Target, a bacterial Rieske 2Fe-2S domain-containing protein: MAAPLPLLLCRLDELADGAARGFDPAGCGQDSILMVRQGTHLYGYRDLCPHYGDTPMAWRRHAYLNADGTHIVCAAHGALFEIDSGACVRGPCLGQALTPIALTVDASGNVLLTSD

Starting binder, a nanobody of 118 residues: QVQLVEYGGGSVQAGGYLRLSCVASGSSFSNYVMGWYRQAPGKERELVASIFSGGNAYYADSVKGRFTISRDNAKNTVYLQMNSLKPEDTAVYYCAARDYLRGRTQYWGQGTQVTVSS

The two are predicted to dock like this:
């Protein structure tokens, strides 16, 4: 079965181990996707806090992680999310999670957004 | 809902070129990843190239450097410029569209035949 149309986001080597980055693939002026790299693993989520009113996760571009790099943080509400699951573990979003984005890395090192 | 219609297929000799176009109807063209697949007789349909509204393009290894995908958002149209064509490029070429964040639905055109003779 043919894979769904991919959306090229970046090269894997453009995102350092332990770093997070936002993406604006539509060119609308606001990042819609956030990504976190841990070793060879990538975790992608919609750049929207699940708290009431849904807000972007960061006040400064790319600033999605807490100071020690252990959690994704919502700047507006201080909620903490697990990097590998998107689950809220502290703050006003308990019981909720970030919406995951399906990512793959191809053999040439391209990071692709795929469906689901 | 998106409807897709392909144009530009035909027969050429090896080393030749063709330009395919695909016109999309419906709203929100800028939200769709657009692209091309191809299917040769007896083979599975395979990705050829994709492109999103920001212009970022992705190519299958077999066509890199020979094919160029582009889009004109004002005309709701995606193009595939095919250069240095080989007999192995003979296939039905399908335009496809997918909303980049929403759902698993991928829309397909009817296909256009490209035949490359040696």
């Amino acid at each position: 079965m043919a894979a769904p149309l991919p959306l090229l986001l970046c090269r894997l080597d453009e995102l350092a181990d332990g770093a997070a980055r936002g993406f604006d693939p539509a060119g609308c002026g606001q990042d819609s996707i956030l990504m976190v790299r841990q070793g060879t693993h990538l975790y992608g989520y919609r750049d929207l806090c699940p708290h009431y009113g849904d807000t972007p996760m960061a006040w400064r571009r790319h600033a999605y992680l807490n100071a020690d790099g252990t959690h994704i943080v919502c700047a507006a509400h201080g909620a903490l999310f697990e990097i590998d699951s998107g689950a809220c573990v502290r703050g006003p979003c308990l019981g909720q999670a970030l919406t995951p984005i399906a990512l793959t890395v191809d053999a040439s090192g391209n990071v692709l957004l795929t469906s689901d | 809902q998106v409807q897709l219609v392909e144009y530009g297929g035909g027969s050429v000799q090896a080393g030749g070129y063709l330009r395919l176009s695909c016109v999309a109807s419906g709203s929100s063209f800028s939200n769709y990843v657009m692209g091309w697949y191809r299917q040769a007789p007896g083979k599975e349909r395979e990705l050829v190239a994709s492109i999103f509204s920001g212009g970022n393009a992705y190519y299958a290894d077999s066509v890199k450097g020979r094919f160029t995908i582009s889009r004109d958002n004002a005309k709701n149209t995606v193009y595939l410029q095919m250069n240095s064509l080989k007999p192995e490029d003979t296939a039905v070429y399908y335009c496809a569209a997918r909303d980049y964040l929403r759902g698993r639905t991928q829309y397909w055109g009817q296909g256009t035949q490209v035949t490359v003779s040696s």

The site centers on the target's N-terminal stretch, A2 to L8, which runs from a loop into a strand. Around it lie the target's D24–C28 loop, S32, I33, R46 and the C-terminal residues from D106 onward. At the start, binder V33, Y37, A96, R98 and Q106 gather around target L5, while binder L47, S50 and Y58 meet target P6. Numbering is sequential along each chain and follows no antibody scheme.

All structures and effects on binding described here come from computation, and none has been measured. Each round makes one or more swaps in the reference, the best binder so far.

## Round 1: position 97

The swap A97→Y replaces a CDR3 alanine that only grazes target L5. It is expected to reduce affinity, and the variant has no reliably modelled binding position. A tyrosine ring may be too bulky here, between binder A96 and R98, which both rest on that leucine. The starting design remains the reference.

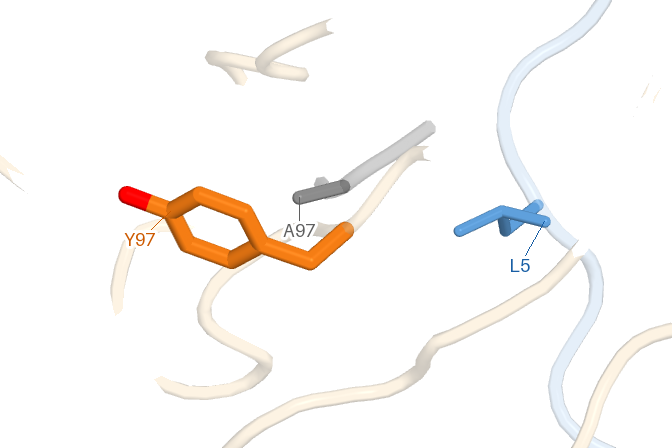
Binder A97→Y beside target L5, with the old side chain in gray, the new one in orange and target residues in blue. These views use one predicted model apiece and draw its polar contacts as dashes; the text counts only contacts that most of the models share.

## Round 2: positions 57, 58 and 103

A57→D, Y58→N and G103→N are made together. Binder A57 and G103 lightly brush target L8 and S115, respectively, while Y58 lies against target P6 and L112 and hydrogen-bonds to target D106.

The calculation strongly disfavors the variant and cannot place it with confidence. Asparagine lacks tyrosine's reach and broad face, which makes position 58 a plausible cause, though the other swaps may contribute. All three are dropped.

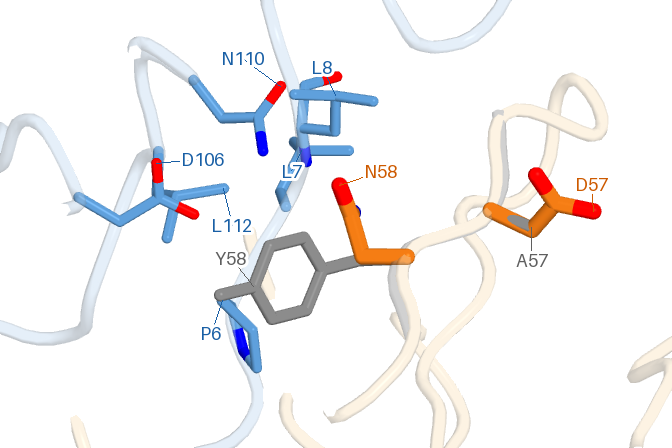
Y58→N and A57→D, overlaid on the reference pose, with target P6, L7, L8, D106 and L112.

## Round 3: positions 30, 56 and 102

This round combines S30→R, N56→S and R102→K. Binder N56, in CDR2, hydrogen-bonds to the backbone of target L8. Neither S30 nor R102 has a lasting contact with the target.

The result is a better predicted binder and becomes the reference. S56 keeps the backbone bond with a shorter side chain, R30 just reaches target A26, and K102 just reaches target R46. Such light contacts do not clearly explain the gain.

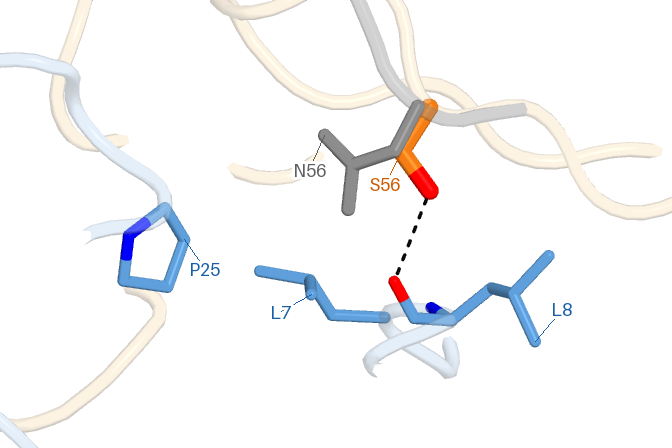
N56→S near target L7, L8 and P25.

## Round 4: positions 52, 98 and 100

F52→E, R98→F and Y100→V alter three well-connected residues. F52 rests on target L7, P25 and A26. R98 hydrogen-bonds to the backbone of target L5 and L113 and lies along L5, T114 and S115. Y100 covers target L7, P25 and I33 and bonds to S32.

These swaps are expected to reduce affinity greatly, and no dependable complex emerges. They put a charge against nonpolar residues and remove the hydrogen-bonding groups at 98 and 100, any of which could be costly. The reference stands.

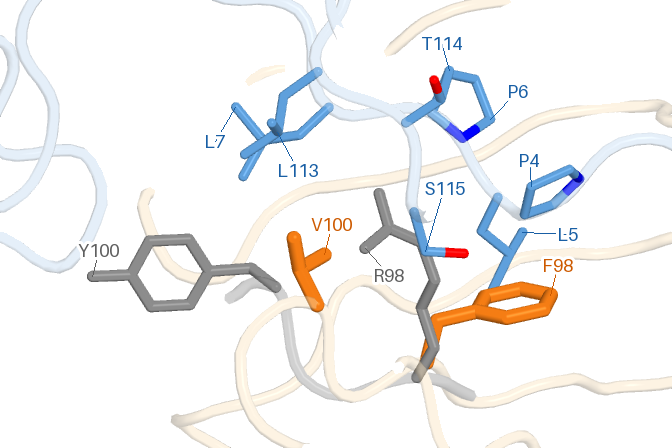
R98→F and Y100→V, overlaid on the reference pose, with target P4 to L7 and L113 to S115.

## Round 5: positions 30, 50 and 103

The swaps are R30→Q, S50→D and G103→P. Binder R30 skims target A26, and G103 now has no steady partner. S50 sits against target P6 and hydrogen-bonds to its backbone.

The variant is a far poorer predicted binder, with no trustworthy pose, and is set aside. Aspartate would normally be unable to donate a hydrogen bond to a backbone carbonyl as serine can. Proline at 103 might also distort CDR3.

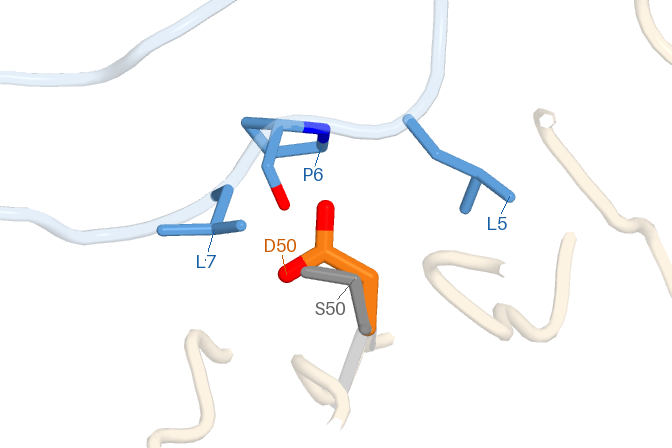
S50→D, overlaid on the reference pose, with target L5, P6 and L7.

## Round 6: positions 33, 56 and 58

V33→M lengthens a CDR1 side chain that contacts target L5. S56→A and Y58→F each remove a hydroxyl, at residues that bond to the backbone of target L8 and to target D106, respectively.

This set is heavily disfavored by the calculation, which leaves its placement uncertain. Phenylalanine preserves the ring that meets target P6 and L112, so the lost hydroxyls or crowding by methionine are likelier causes. None of the swaps is kept.

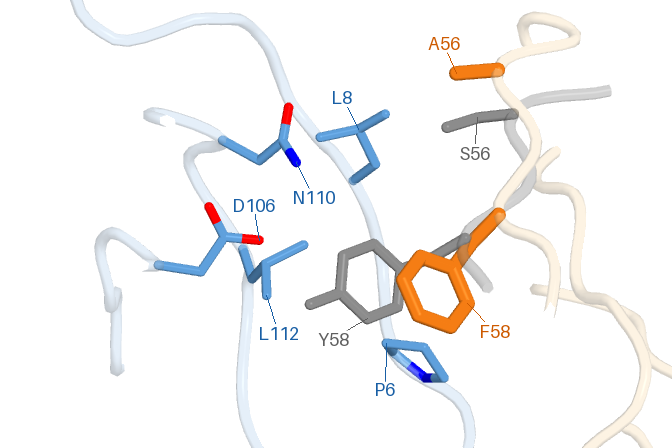
Y58→F and S56→A with target P6, L8, D106, N110 and L112.

## Round 7: position 98

R98→L, made alone, replaces the arginine that bonds to the backbone of target L5 and L113 and runs past T114 and S115. It is expected to reduce affinity sharply, and the reference keeps R98.

Leucine retains only the packing against target L5. Binder S56 also loses its bond to target L8, and L101 its contact with target I33. New contacts from binder R30 and S53 to target G27 and A26 do not compensate. Arginine's length and hydrogen-bond donors probably tie the target's two terminal segments to the binder in a way leucine cannot.

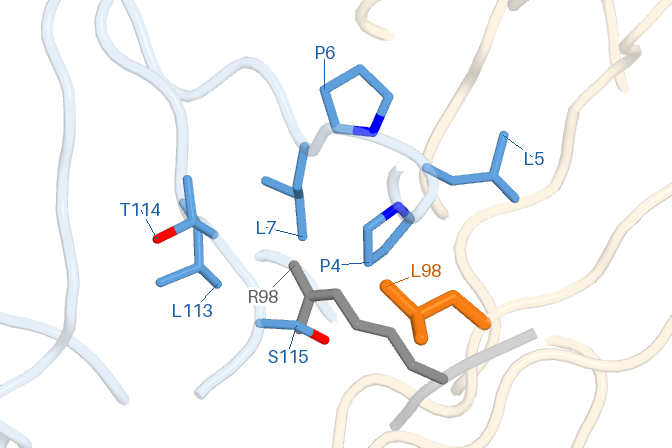
R98→L among target P4 to L7 and L113 to S115.

## Round 8: positions 30, 50 and 96

R30→V, S50→Y and A96→V act on residues that respectively graze target A26, bond to the backbone of target P6 and contact target L5. The combination is a much poorer predicted binder, without a credible docked position, and is discarded. A tyrosine is hard to accommodate where a serine lies directly against the target chain, so crowding at 50 is one possible reason.

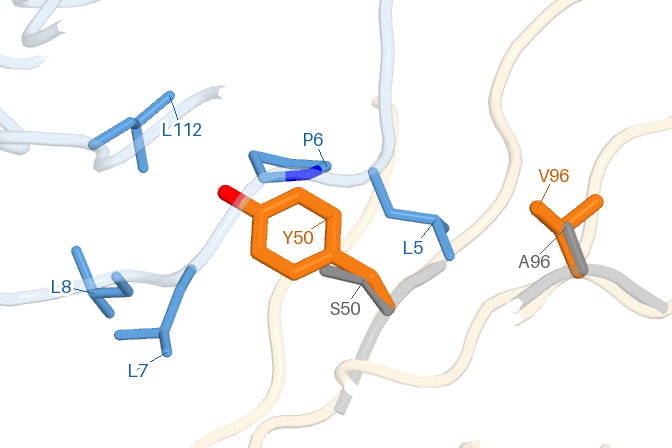
S50→Y and A96→V, overlaid on the reference pose, with target L5 to L8 and L112.

## Round 9: positions 33, 52 and 58

V33→W and F52→W enlarge the side chains facing target L5 and the L7–P25–A26 patch. Y58→L removes the phenol that meets target P6, L112 and D106.

The calculation disfavors this variant by a wide margin and settles on no clear binding mode. The tryptophans may overfill the interface, and leucine cannot bond to target D106. The reference is unchanged.

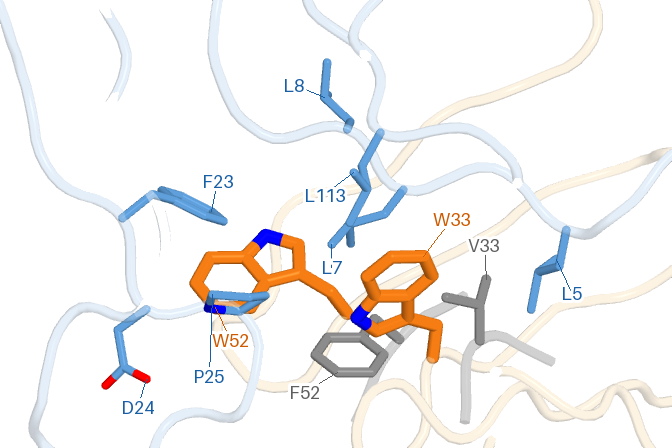
F52→W and V33→W with target L5, L7, L8, F23 to P25 and L113.

## Round 10: positions 33, 50 and 58

V33→I adds a carbon beside target L5, and S50→A removes the hydroxyl at target P6. Y58→Q replaces the ring that lies on target P6 and L112 and bonds to D106.

Together they are expected to reduce affinity severely, and they are not retained. No pose is convincing. Alanine is unlikely to crowd anything, so the loss of polar anchoring and ring packing around target P6 is a reasonable suspect.

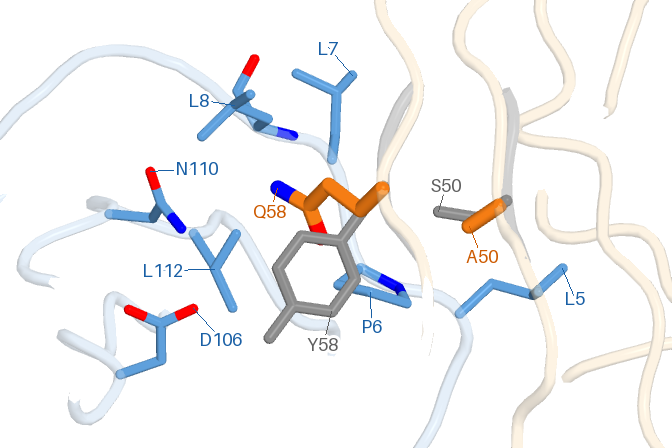
Y58→Q and S50→A, overlaid on the reference pose, with target L5 to L8, D106 and L112.

## Round 11: positions 52, 58 and 96

F52→V shrinks the residue on target L7, P25 and A26. Y58→W enlarges the one on target P6, L112 and D106, and A96→V the one on target L5. The variant is a poorer predicted binder, so the reference holds.

V52 still meets target L7 and P25, and binder S53 gains a backbone bond to P25. W58 keeps only target P6, which may explain the decline. V96 still contacts target L5 in a defined complex, suggesting that it was not the sole cause of the lost pose in round 8.

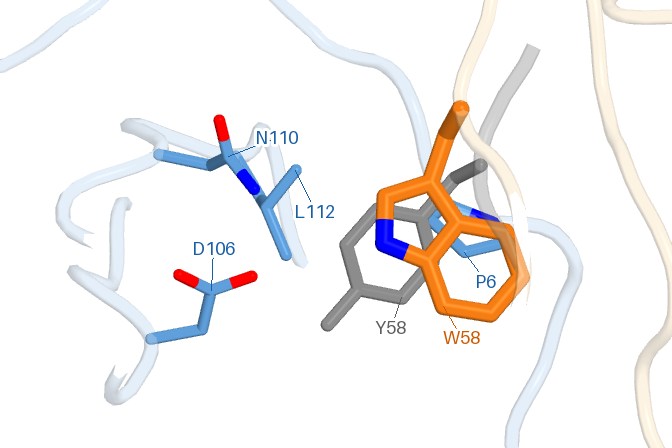
Y58→W with target P6, D106, N110 and L112.

## Round 12: positions 50, 52 and 97

S50→N, F52→W and A97→L all add bulk, at residues touching target P6, the L7–P25–A26 patch and, faintly, L5. The calculation strongly disfavors them and yields no reliable complex, so none goes forward. Each position has already appeared with a larger residue in a disfavored variant. Limited room is a consistent explanation, although the effects cannot be separated.

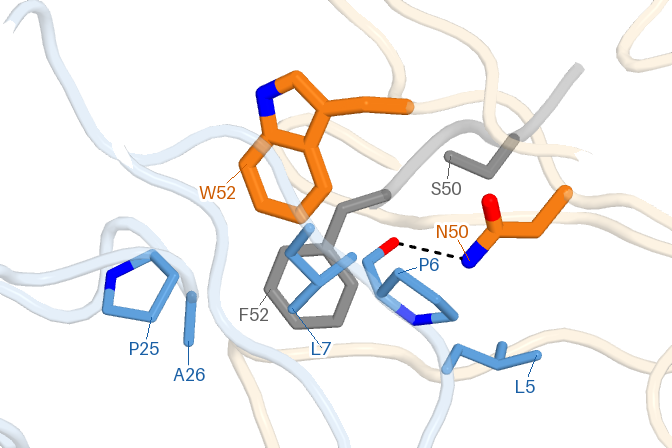
F52→W and S50→N with target L5 to L7, P25 and A26.

## Round 13: positions 50, 52 and 98

The swaps are S50→I, F52→L and R98→P. Binder S50 bonds to the backbone of target P6, and R98 to that of L5 and L113, while F52 covers target L7, P25 and A26.

A large reduction in affinity is expected, and the binder's position is unresolved. Neither isoleucine nor proline can supply those side-chain bonds. Given round 7, losing the arginine could be enough. The reference stays.

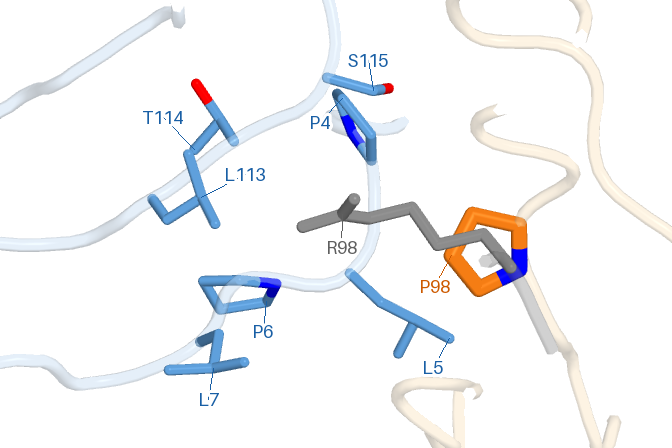
R98→P, overlaid on the reference pose, with target P4 to L7 and L113 to S115.

## Round 14: position 52

F52→P, on its own, replaces the CDR2 ring that lies on target L7, P25 and A26. This swap is expected to enhance affinity, and the variant becomes the reference.

Proline still meets target L7 and P25. Binder S53 gains a backbone bond to target P25, R30 bonds to the backbone of target G27, and framework R45 reaches target A2. In exchange, S56 loses its bond to target L8, and R98 its contacts with target L113 and T114.

A compact residue may let CDR2 approach the target loop more closely, since valine in round 11 came with the same S53 bond. Proline may also steady the binder's loop.

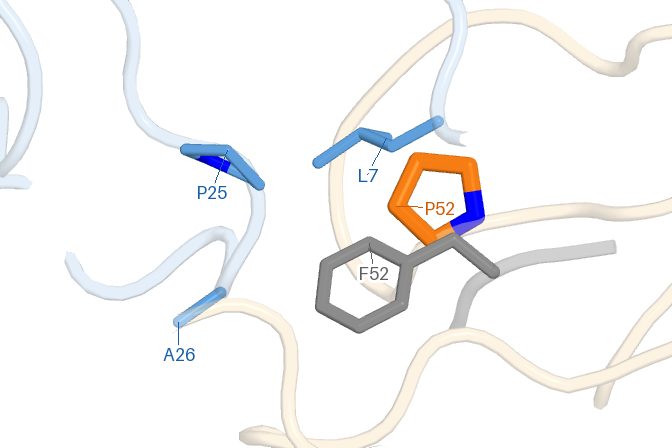
F52→P with target L7, P25 and A26.

## Round 15: position 106

Q106→Y replaces a binder glutamine that lies against target P4 and L5 and bonds to the backbone of L5. The swap is disfavored by the calculation and is not adopted.

Tyrosine makes no lasting target contact, and binder A96 and R45 lose touch with target L5 and A2. R98 regains its bond to target L113, but this is not enough. Glutamine's flexible amide seems better able to reach the target backbone than a rigid phenol.

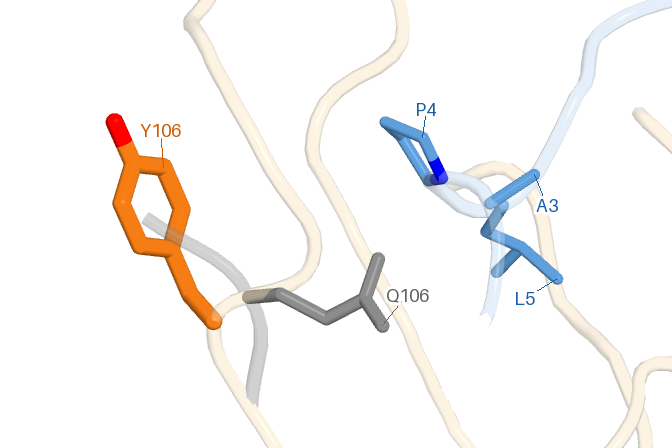
Q106→Y with target A3, P4 and L5.

## Round 16: positions 30, 57 and 101

R30→S, A57→T and L101→W come together. Binder R30 now bonds to the backbone of target A26 and G27, A57 grazes target L8, and L101 rests on target R46. The result is a poorer predicted binder and leaves the reference in place.

W101 spreads over target S32, I33 and R46, while binder Y100 loses its contacts with S32 and I33. The tryptophan may simply displace a useful neighbor. S30 also gives up arginine's bonds, and T57 remains marginal.

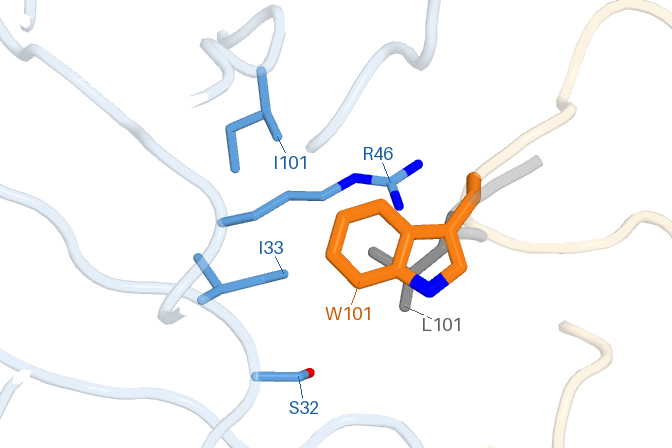
L101→W with target S32, I33, R46 and I101.

## Round 17: positions 56, 57 and 101

S56→V and A57→I enlarge two CDR2 residues that only brush target L8, while L101→Y replaces the leucine on target R46. The set is expected to reduce affinity substantially and is dropped.

V56 now packs against target L8, and Y101 bonds to target S32 and contacts I33 and R46. However, binder Y58 loses its hold on target P6, D106 and L112. Two β-branched residues just before it may shift the backbone, at a cost greater than the new contacts repay.

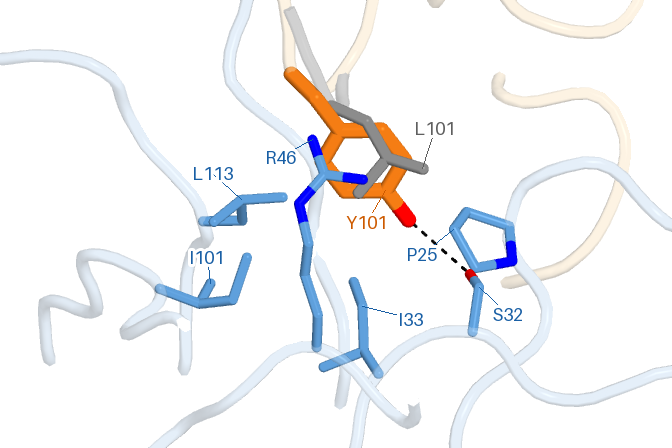
L101→Y with target P25, S32, I33, R46, I101 and L113.

## Round 18: positions 54, 56 and 57

G54→A, S56→L and A57→P all fall in CDR2. G54 shares a backbone hydrogen bond with target P25, and the other two lightly touch target L8. The calculation favors this variant, making it the reference.

A54 preserves the backbone bond, L56 packs against target L8, and P57 stays peripheral. Binder R30 adds packing on target A26. Unlike round 17, the contact with L8 comes with Y58 still engaged. Alanine and proline may also stiffen the loop, but no single swap can take the credit.

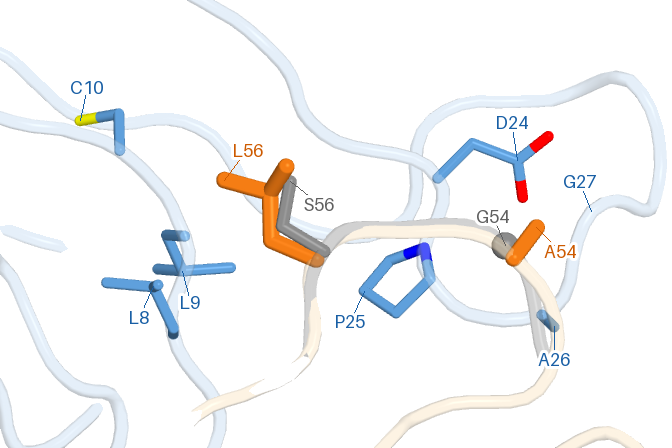
G54→A and S56→L with target L8 to C10 and D24 to G27.

## Round 19: position 30

R30→P removes an arginine that bonds to the backbone of target A26 and G27 and lies against A26 and C28. Affinity is expected to stay about the same, and the reference keeps arginine.

Proline only skims target P25 and A26, while binder L101 gains contact with target R46. The arginine's bonds may be worth little at this edge of the site, or their loss may be offset.

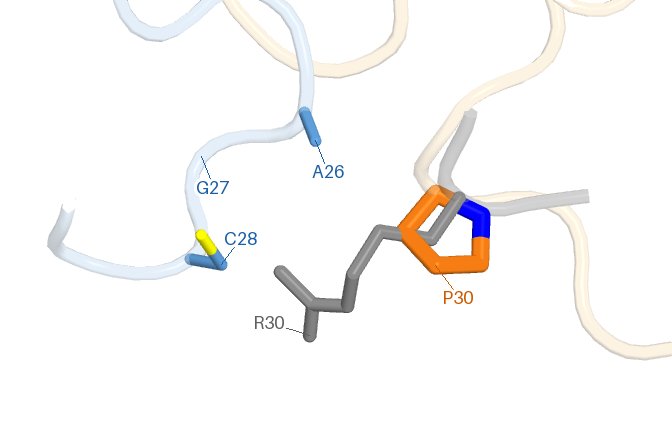
R30→P with target A26, G27 and C28.

## What this target asks of a binder

The best design is the reference from round 18: QVQLVEYGGGSVQAGGYLRLSCVASGSSFRNYVMGWYRQAPGKERELVASIPSAGLPYYADSVKGRFTISRDNAKNTVYLQMNSLKPEDTAVYYCAARDYLKGRTQYWGQGTQVTVSS

It carries S30→R, F52→P, G54→A, N56→L, A57→P and R102→K relative to the start. It is a far better predicted binder, with a confidently modelled interface.

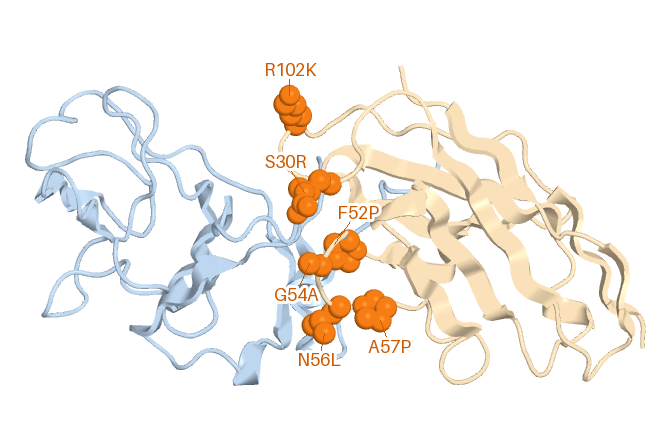
The final complex, with the target in pale blue, the binder in pale orange and side chains that differ from the start as orange spheres.

The predictions favor a binder that encloses target L5 and P6 while hydrogen-bonding to the backbone around them. Single swaps support a long donor, arginine, at binder position 98, glutamine at 106 and a small residue at 97. Combined swaps suggest keeping valine at 33, a small hydroxyl at 50, and tyrosine at 58 to span target P6, L112 and D106. Binder Y100 covers target L7, P25 and I33, and framework Y37 and L47, never varied, complete the grip on L5 and P6.

The calculation finds room for improvement mainly in CDR2. It favors compact proline at 52 and, as a group, alanine at 54, leucine at 56 against target L8, and proline at 57. Position 30 accepts arginine or proline about equally.

The predictions argue against added bulk around target L5 and P6 and against removing the side chains that bond to the backbone there. They also disfavor variants that gain contacts, as with aromatics at binder position 101, while dislodging Y58 or Y100.